# Design review: a three-helix minibinder against holo-[acyl-carrier-protein] synthase

Target, holo-[acyl-carrier-protein] synthase from Ignavibacteria: MIVGTGVDIIEIDRIQKSIERYEDRFLNKIYTPTEIEYCSAKADKYRRFAARWAIKEAVYKALMKFDETIAWKDISVKNDSDGAPVLEELEKITRIKEMGISVHITLSHSNNYAVAMAIAEK
Starting minibinder, 67 residues: MKRDISDEELIKQGKRYGVTDSIGTEDAKRVFAEKLVQKMFDAMDEGEVLSEAAKDVLRYLIRFLLQ

The predicted pose of the binder on its target:
């Protein structure tokens, strides 16, 4: 049974402008060290940062009714060997799973936009 | 994570950090947000621990800038 949904779309340029303006202060506020290391190593780093932002916002929207204290860094994104985004099982995500809630994420992007969707099911 | 901040609270935190730009239009609010985020980050670099209200405003403004 679907118990939560979230979607978010972001202009990649807005992420790029914020990273250029605020640098590590912005990155460390939003992203985990794992995410920063992965994204910064890629030629298309701003698209990858934007995709993770969209995932964080989508997942928050899907889960906020269960735990409104979930923050951006509680939602850490990895890529599996097939390139699919998966959530790192950090403390608050583990607690959601312990409530019997599974979270599914997906993303898509163009040259200018990233979009992400999250579905919470029980 | 708090998603909604009143204009009164935005102006209050702005004044606290020396940002008095208008928030009456979207363009003006974007300038206000850019300045206040900068001031809050600068304060944190200098060792300030932001109040819970200031942290809520910072998160709100970052989200606003990315919309």
């Amino acid at each position: 049974m679907i118990v939560g949904t979230g979607v978010d779309i972001i202009e990649i340029d807005r992420i790029q402008k914020s990273i250029e303006r605020y640098e590590d202060r912005f990155l460390n506020k939003i992203y985990t060290p794992t995410e920063i290391e992965y994204c910064s190593a890629k030629a298309d780093k701003y698209r990858r940062f934007a995709a993770r932002w969209a995932i964080k916002e989508a997942v928050y929207k899907a889960l906020m009714k269960f735990d409104e204290t979930i923050a951006w860094k509680d939602i850490s994104v990895k890529n599996d060997s097939d390139g699919a985004p998966v959530l790192e099982e950090l403390e608050k995500i583990t607690r959601i799973k312990e409530m019997g809630i599974s979270v599914h994420i997906t993303l898509s992007h163009s040259n200018n936009y990233a979009v992400a969707m999250a579905i919470a099911e029980k | 994570m708090k998603r909604d901040i009143s204009d009164e609270e935005l102006i209050k935190q702005g004044k606290r950090y020396g940002v008095t730009d208008s928030i009456g239009t979207e363009d003006a609010k974007r300038v206000f947000a850019e300045k206040l985020v900068q001031k809050m980050f600068d304060a944190m670099d200098e060792g300030e621990v932001l109040s819970e209200a200031a942290k809520d405003v910072l998160r709100y403004l970052i989200r606003f800038l990315l919309q």

The site on the target mixes charge with nonpolar surface. R14, R21, R25 and K29 are basic, and E57 is acidic. I15, F26, W53 and W72 offer nonpolar and aromatic surface, as do Y60, I70 and A71 near the loop residue E68. The binder meets this site with its first residues, helices 2 and 3, and its C-terminal end.

Every pose and every verdict below comes from computed structure prediction; nothing here has been measured. Each mutant is compared with the current lead, which at first is the starting design.

## 1. F41R, D45E, L58F

F41 and D45 sit on helix 2. F41 lies against target Y22, R25 and F26, while D45 pairs its charge with R25. L58, on helix 3, only grazes K29. The swaps put a basic residue at 41, a longer acid at 45 and an aromatic ring at 58.

The mutant shows a large predicted loss, and the lead stays. The prediction settles on no reliable pose, so there are no new contacts to read. A likely contributor is F41R, which trades an aromatic ring for a charged chain beside Y22 and F26, but the three swaps are not separated.

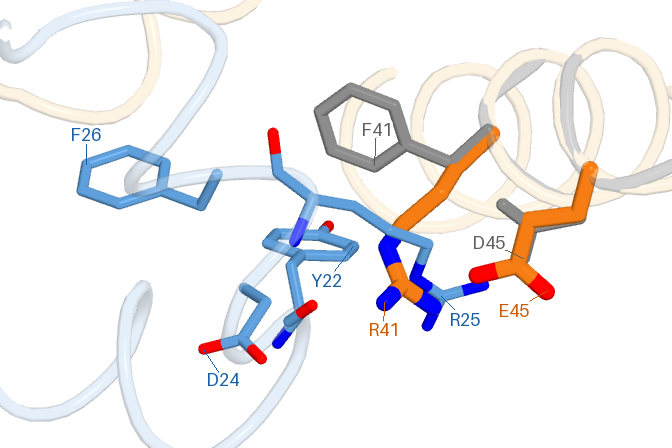
Close-up of F41R and D45E, with the mutant laid onto the earlier design's pose: old side chains gray, new ones orange, and target residues Y22, D24, R25 and F26 blue. In every panel, a dashed line is a polar contact in that particular model; the discussion ignores those that don't recur across predictions.

## 2. M1K, I62V, L65Y

M1 rests against target Y60, I70, A71 and W72, and its backbone hydrogen-bonds to the backbone of E68. On helix 3, I62 touches W72, and L65 lies at the edge of R14 and Y22.

This mutant is far inferior by the score, so none of its swaps is kept. The binder shifts in its pose. K1 loses all steady contact, V62 now meets F26 and W53, and Y65 remains marginal. E34 also loses its backbone hydrogen bond to Y22. The charged K1 probably suits the nonpolar patch poorly, though the shift blurs any single cause.

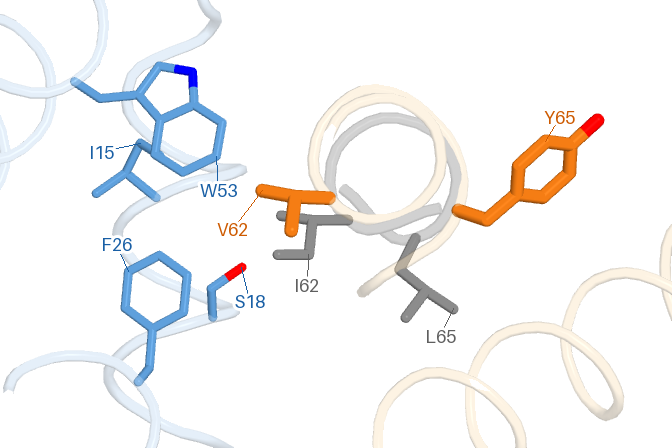
Close-up of I62V and L65Y, with the old binder laid onto the new pose; target residues I15, S18, F26 and W53 are drawn.

## 3. R3L

R3 sits in the loop before helix 1, with only slight contact to target Y60 and M64. The swap replaces a long basic chain with a shorter nonpolar one.

R3L is expected to be a weaker binder, by a plain margin, and R3 stays. L3 has no steady contact with the target. So little contact was there to lose that the contacts alone do not explain the result.

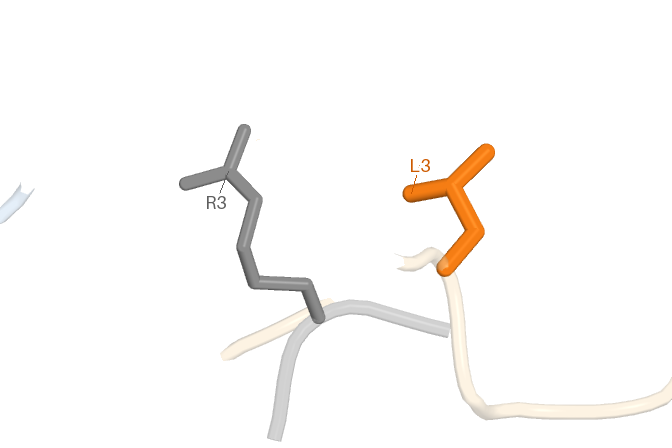
Close-up of R3L, with the old binder laid onto the new pose; no target residue is close enough to be drawn.

## 4. L66K

L66, near the end of helix 3, nestles among target R14, I15, F26 and W53. The swap places a positively charged chain there.

Predicted binding is greatly reduced, and the lead is unchanged. No dependable pose emerges. With only one swap, the loss belongs to L66K: a lysine charge likely fares badly among nonpolar side chains and close to the basic R14.

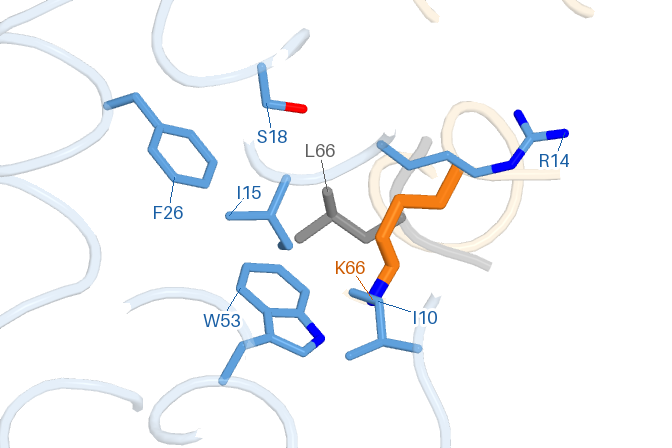
Close-up of L66K; target residues I10, R14, I15, S18, F26 and W53 are drawn.

## 5. M1G

This swap returns to M1, whose side chain covers Y60, I70, A71 and W72 while its backbone bonds to E68. Glycine removes the side chain altogether.

The result is another large predicted loss, and M1 remains. The model finds no trustworthy pose. Since M1G stands alone, the methionine side chain itself appears to matter, probably through the nonpolar surface it covers.

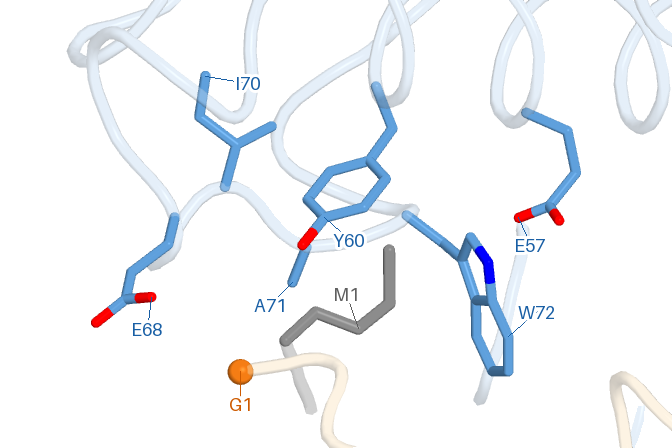
Close-up of M1G, with the mutant laid onto the earlier design's pose; target residues E57, Y60, E68, I70, A71 and W72 are drawn.

## 6. R30A, E34L, Q67E

On helix 2, R30 sits near R14, a like charge, and E34 lies along R21 with its backbone bonded to Y22. Q67, in the C-terminal loop, makes a backbone hydrogen bond to R14.

By the score this mutant is far inferior, and all three swaps are dropped. Its pose is too uncertain to give contacts. E34L removes an acid next to the basic R21, which may contribute, but the bundle cannot show which swap does the harm.

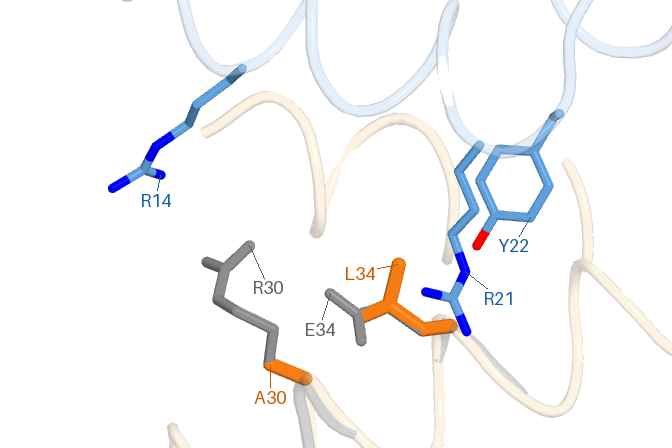
Close-up of E34L and R30A, with the mutant laid onto the earlier design's pose; target residues R14, R21 and Y22 are drawn.

## 7. K55E

K55, on helix 3, has no steady contact with the target. The swap reverses its charge from positive to negative.

K55E gives a predicted gain and becomes the current lead. E55 now forms a salt bridge with target K29. The likely reason is simple: an acid attracts K29, where a lysine would repel it.

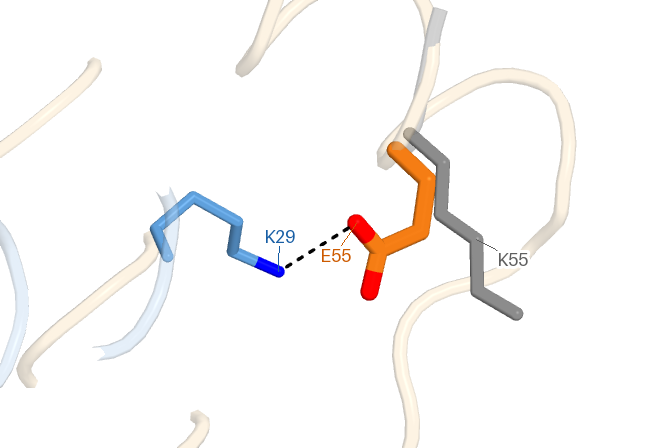
Close-up of K55E; target residue K29 is drawn.

## 8. E34W, I62T, L66V

In the current lead, E34 also forms a salt bridge with R21, besides lying against it and bonding to Y22 through its backbone. I62 touches W72, and L66 keeps its place among R14, I15, F26 and W53.

The mutant is expected to be a much weaker binder, so the lead stands. W34 keeps its contact with R21 and the backbone bond but cannot form the salt bridge. T62 meets F26 and W72; V66 meets I10, I15, F26 and W53. The missing charge pair is a plausible part of the loss, though so much contact survives that its size is not fully explained.

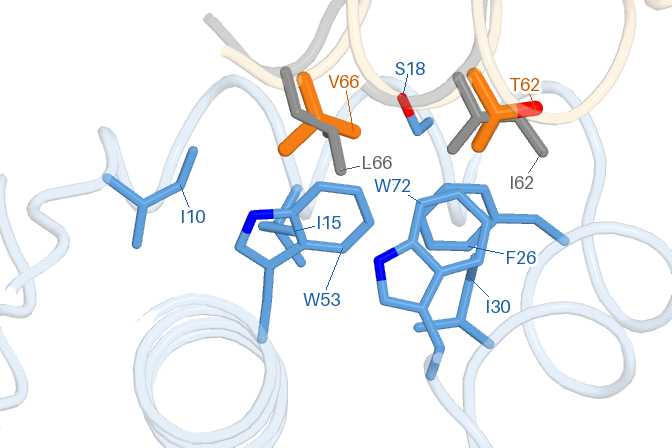
Close-up of L66V and I62T; target residues I10, I15, S18, F26, I30, W53 and W72 are drawn.

## 9. M1A, R63K, L65E

M1 now has backbone hydrogen bonds to Y60 and E68 and lies against A71 and W72. R63, on helix 3, pairs with E57 and covers W53 and W72. L65 only skims R14 and Y22.

Predicted binding falls sharply, and the lead carries on unchanged. The pose moves: A1 loses steady contact, and K63 leaves E57 for D8, I9, I10 and R14. E65 stays marginal, and R3 loses its salt bridge with E57. Alanine's small side chain may be too little to hold the M1 site, but the swaps came together.

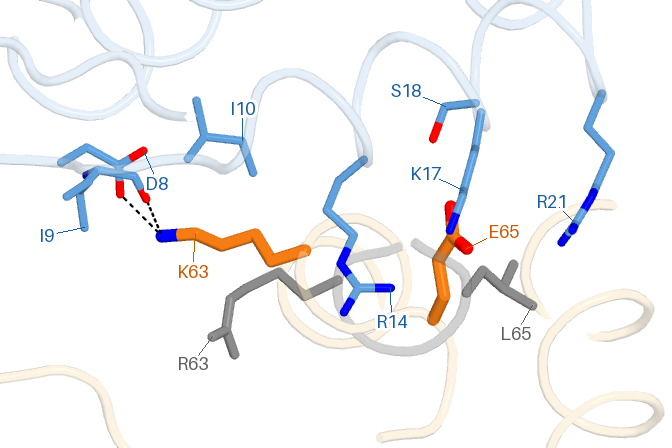
Close-up of R63K and L65E, with the old binder laid onto the new pose; target residues D8, I9, I10, R14, K17, S18 and R21 are drawn.

## 10. G24S

G24 sits in the loop before helix 2, without steady contact to the target. Serine adds a small polar side chain.

Predicted binding is essentially unchanged, and the lead keeps G24. S24 makes no steady contact either, although R63 no longer touches W72. A small swap away from the interface would be expected to matter little.

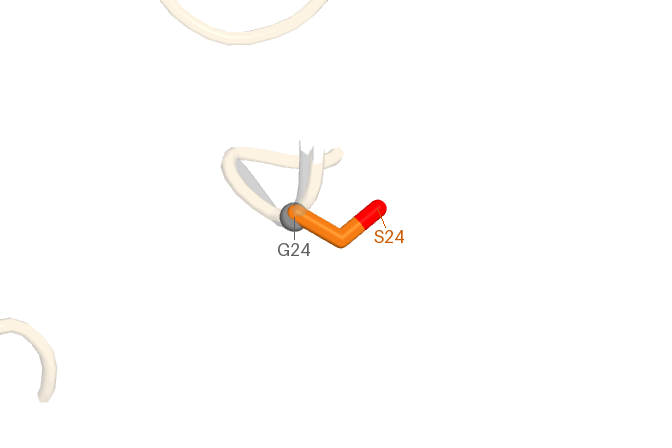
Close-up of G24S; no target residue is close enough to be drawn.

## 11. R3K, R30K, E55R

R3 now forms a salt bridge with E57 and lies against Y60. R30 is still near R14, and E55 pairs with K29. Two swaps preserve positive charge; the third reverses a negative one.

The score puts this mutant far behind, and nothing is carried forward. No pose is reliable enough to describe. E55R would set a positive charge near K29, the likeliest source of trouble, though the lysines at 3 and 30 are not cleared.

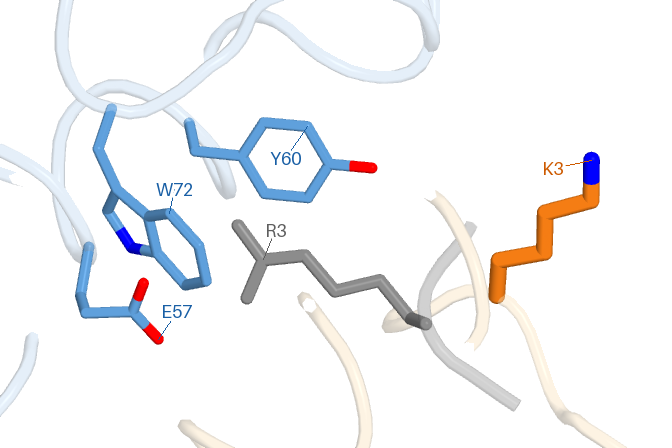
Close-up of R3K; target residues E57, Y60 and W72 are drawn.

## 12. E34D, L66F, Q67M

E34 holds R21 by contact and charge, and Y22 through its backbone. L66 sits among R14, I15, F26 and W53, and the backbone of Q67 bonds to R14.

A large predicted loss follows, and the lead stays as it was. D34 keeps the salt bridge but loses its other contacts. F66 gains I10 and S18, while M67 keeps the backbone bond. The weakened hold at position 34 may outweigh the added contact at 66, but the bundle leaves that open.

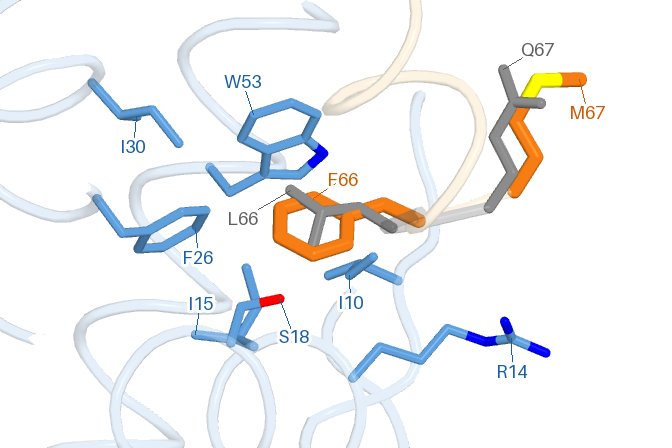
Close-up of L66F and Q67M; target residues I10, R14, I15, S18, F26, I30 and W53 are drawn.

## 13. M1L, E34S, M44D

M1 and E34 keep the roles described above. M44, on helix 2, lies against target R25.

The mutant is inferior by the score, a plain loss rather than a large one, and is set aside. L1 keeps M1's contacts and adds Y60. S34 retains only the backbone bond to Y22, and D44 has no steady contact. R3 also loses E57 and Y60. Serine has no charge to pair with R21, which may explain part of the drop.

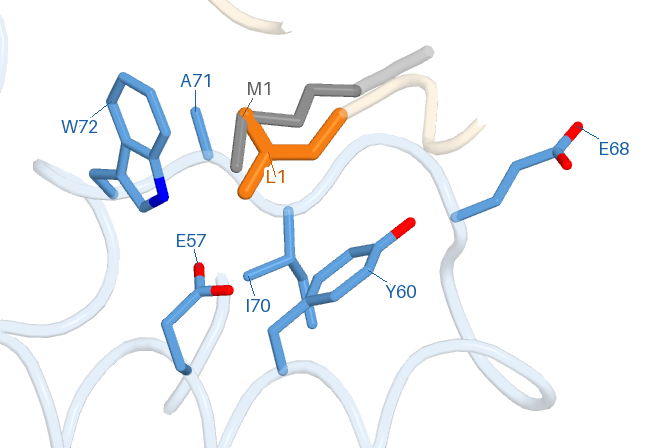
Close-up of M1L; target residues E57, Y60, E68, I70, A71 and W72 are drawn.

## 14. E34F, V37L, F41E

All three positions lie on helix 2. E34 holds R21 and Y22, V37 touches Y22, and F41 covers Y22, R25 and F26.

Predicted binding is greatly reduced, leaving the lead in place. Again the model offers no firm pose. F41E, like the earlier F41R, gives up an aromatic ring for a charged chain, a plausible cause that the other two swaps keep from being certain.

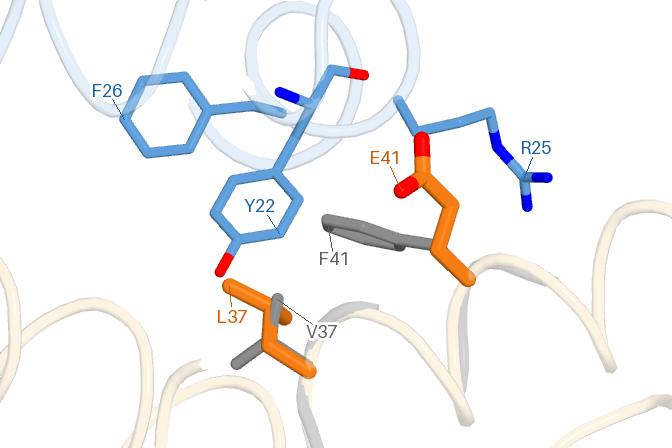
Close-up of F41E and V37L, with the mutant laid onto the earlier design's pose; target residues Y22, R25 and F26 are drawn.

## 15. V37I, Q38E, R59N

V37 and Q38, on helix 2, both touch Y22. R59, on helix 3, lies against W72.

This mutant is superior by the score and becomes the current lead, carrying all three swaps along with K55E. I37 and E38 keep their contact with Y22. N59 stays against W72 and adds a hydrogen bond to K29, which L58 now also touches. Replacing a basic residue near K29 with a neutral one that can bond to it probably helps, but the gain belongs to the trio.

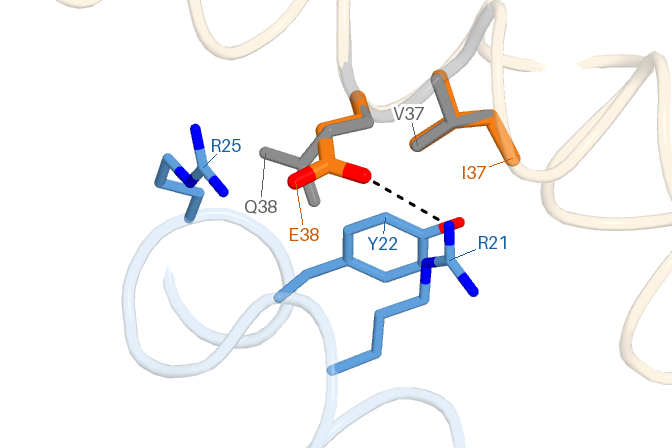
Close-up of Q38E and V37I; target residues R21, Y22 and R25 are drawn.

## 16. E34D, I37A, L65M

E34 still holds R21 and Y22, I37 lies against Y22, and L65 touches R14 and Y22 only lightly.

A much weaker binder is expected, and the lead is kept. D34 retains R21 but loses the backbone bond to Y22. A37 has almost no contact with Y22, while M65 gains some. Alanine's smaller side chain likely costs useful surface at 37, though its share of the loss is unknown.

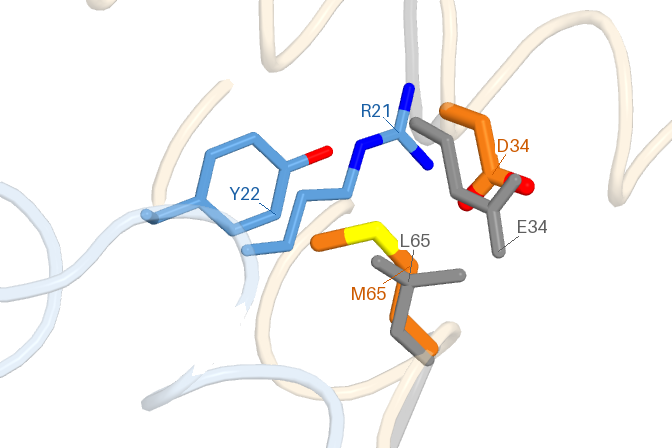
Close-up of E34D and L65M; target residues R21 and Y22 are drawn.

## 17. A28K

A28 is on helix 2 but has no steady contact with the target. Lysine adds length and positive charge.

The score barely separates mutant from lead, so A28 stays. K28 finds no steady contact either, which fits a position outside the working interface.

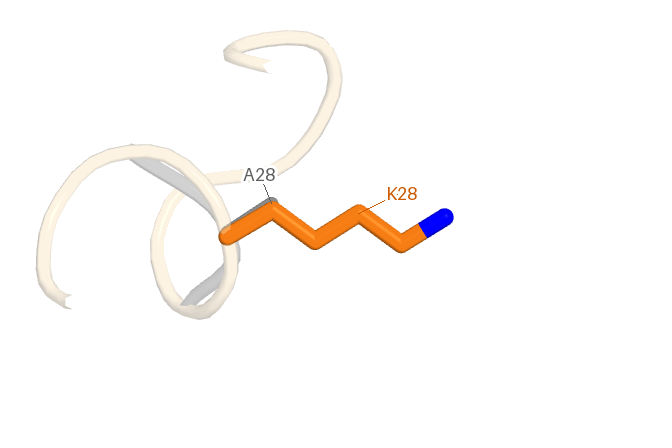
Close-up of A28K; no target residue is close enough to be drawn.

## 18. M1Y, R30D, L66F

M1 bonds to Y60 and E68 through its backbone and covers A71 and W72. R30 sits near R14, and L66 fills its place among R14, I15, F26 and W53.

The mutant shows a plain predicted loss and is not adopted. Y1 hydrogen-bonds to E57 and touches Y60 and W72, but loses E68 and A71. D30 makes no steady contact, F66 again reaches I10 and S18, and R3 loses its salt bridge with E57. That lost charge pair may contribute; no one swap can be blamed.

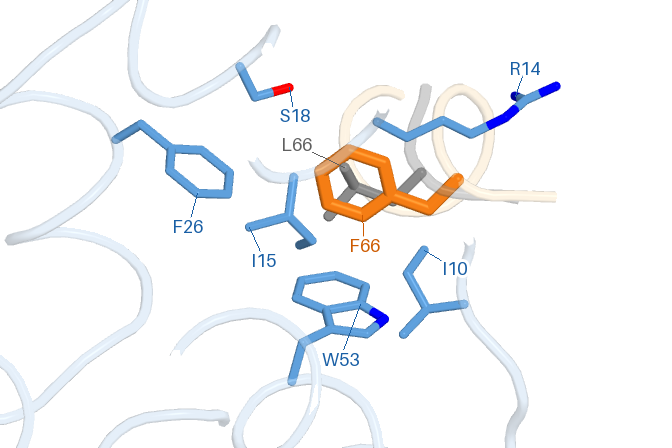
Close-up of L66F; target residues I10, R14, I15, S18, F26 and W53 are drawn.

## 19. E34Q, D42P, I62K

On helix 2, E34 holds R21 and Y22, and D42 forms a salt bridge with R25. On helix 3, I62 now touches K29, W53 and W72.

Predicted binding drops by a large margin, and the lead survives intact. No credible pose is found. Proline tends to disrupt helices, so D42P is a strong suspect, but the other swaps also alter contact residues.

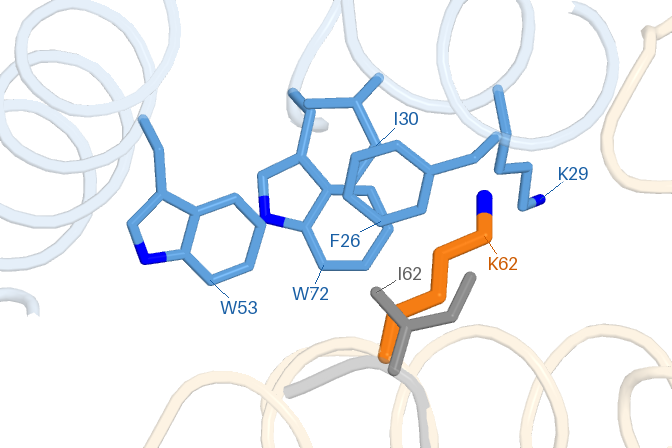
Close-up of I62K, with the mutant laid onto the earlier design's pose; target residues F26, K29, I30, W53 and W72 are drawn.

## The final design

The best design overall carries V37I, Q38E, K55E and R59N, and is predicted to bind better than the start.

Final design: MKRDISDEELIKQGKRYGVTDSIGTEDAKRVFAEKLIEKMFDAMDEGEVLSEAAEDVLNYLIRFLLQ

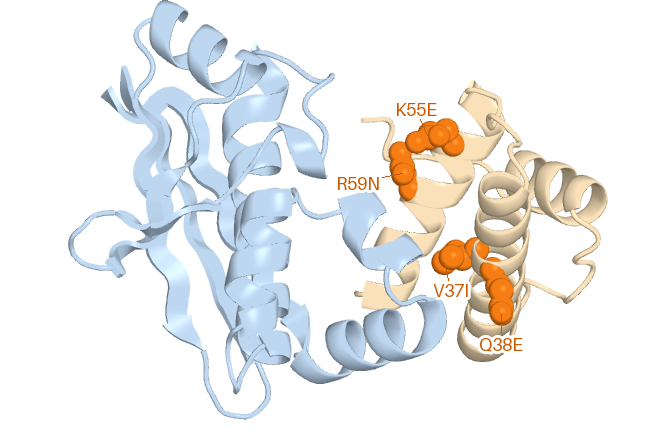
The whole final complex, with the target pale blue, the binder pale orange, and the side chains that differ from the start shown as orange spheres.

## What this target wants from a binder

The predictions favor a nonpolar core flanked by well-placed charges. Position 66 wants leucine: lysine fails there alone, while valine and phenylalanine appear only in losing bundles. Position 1 wants a sizeable nonpolar side chain against A71 and W72; glycine fails alone, and no replacement tried there improves a design. Keep F41 beside Y22 and F26, since both charged replacements sit in losing mutants, and keep position 37 nonpolar and branched, as in valine or isoleucine.

The target's basic residues favor acids opposite them. E55 facing K29 is the clearest case, because K55E was tested alone. E34 near R21 and D42 near R25 look worth keeping, though every swap there came in a bundle. N59 suits K29 in the final design, with its own share of the gain unproven. Near E57, R3 and R63 supply the matching positive charge; R3L loses on its own, while R63K is tested only in company.

Avoid charge in the nonpolar pocket around L66, added positive charge near K29, and proline within helix 2. G24 and A28 tolerate the single swaps tried, so they offer freedom but little predicted benefit.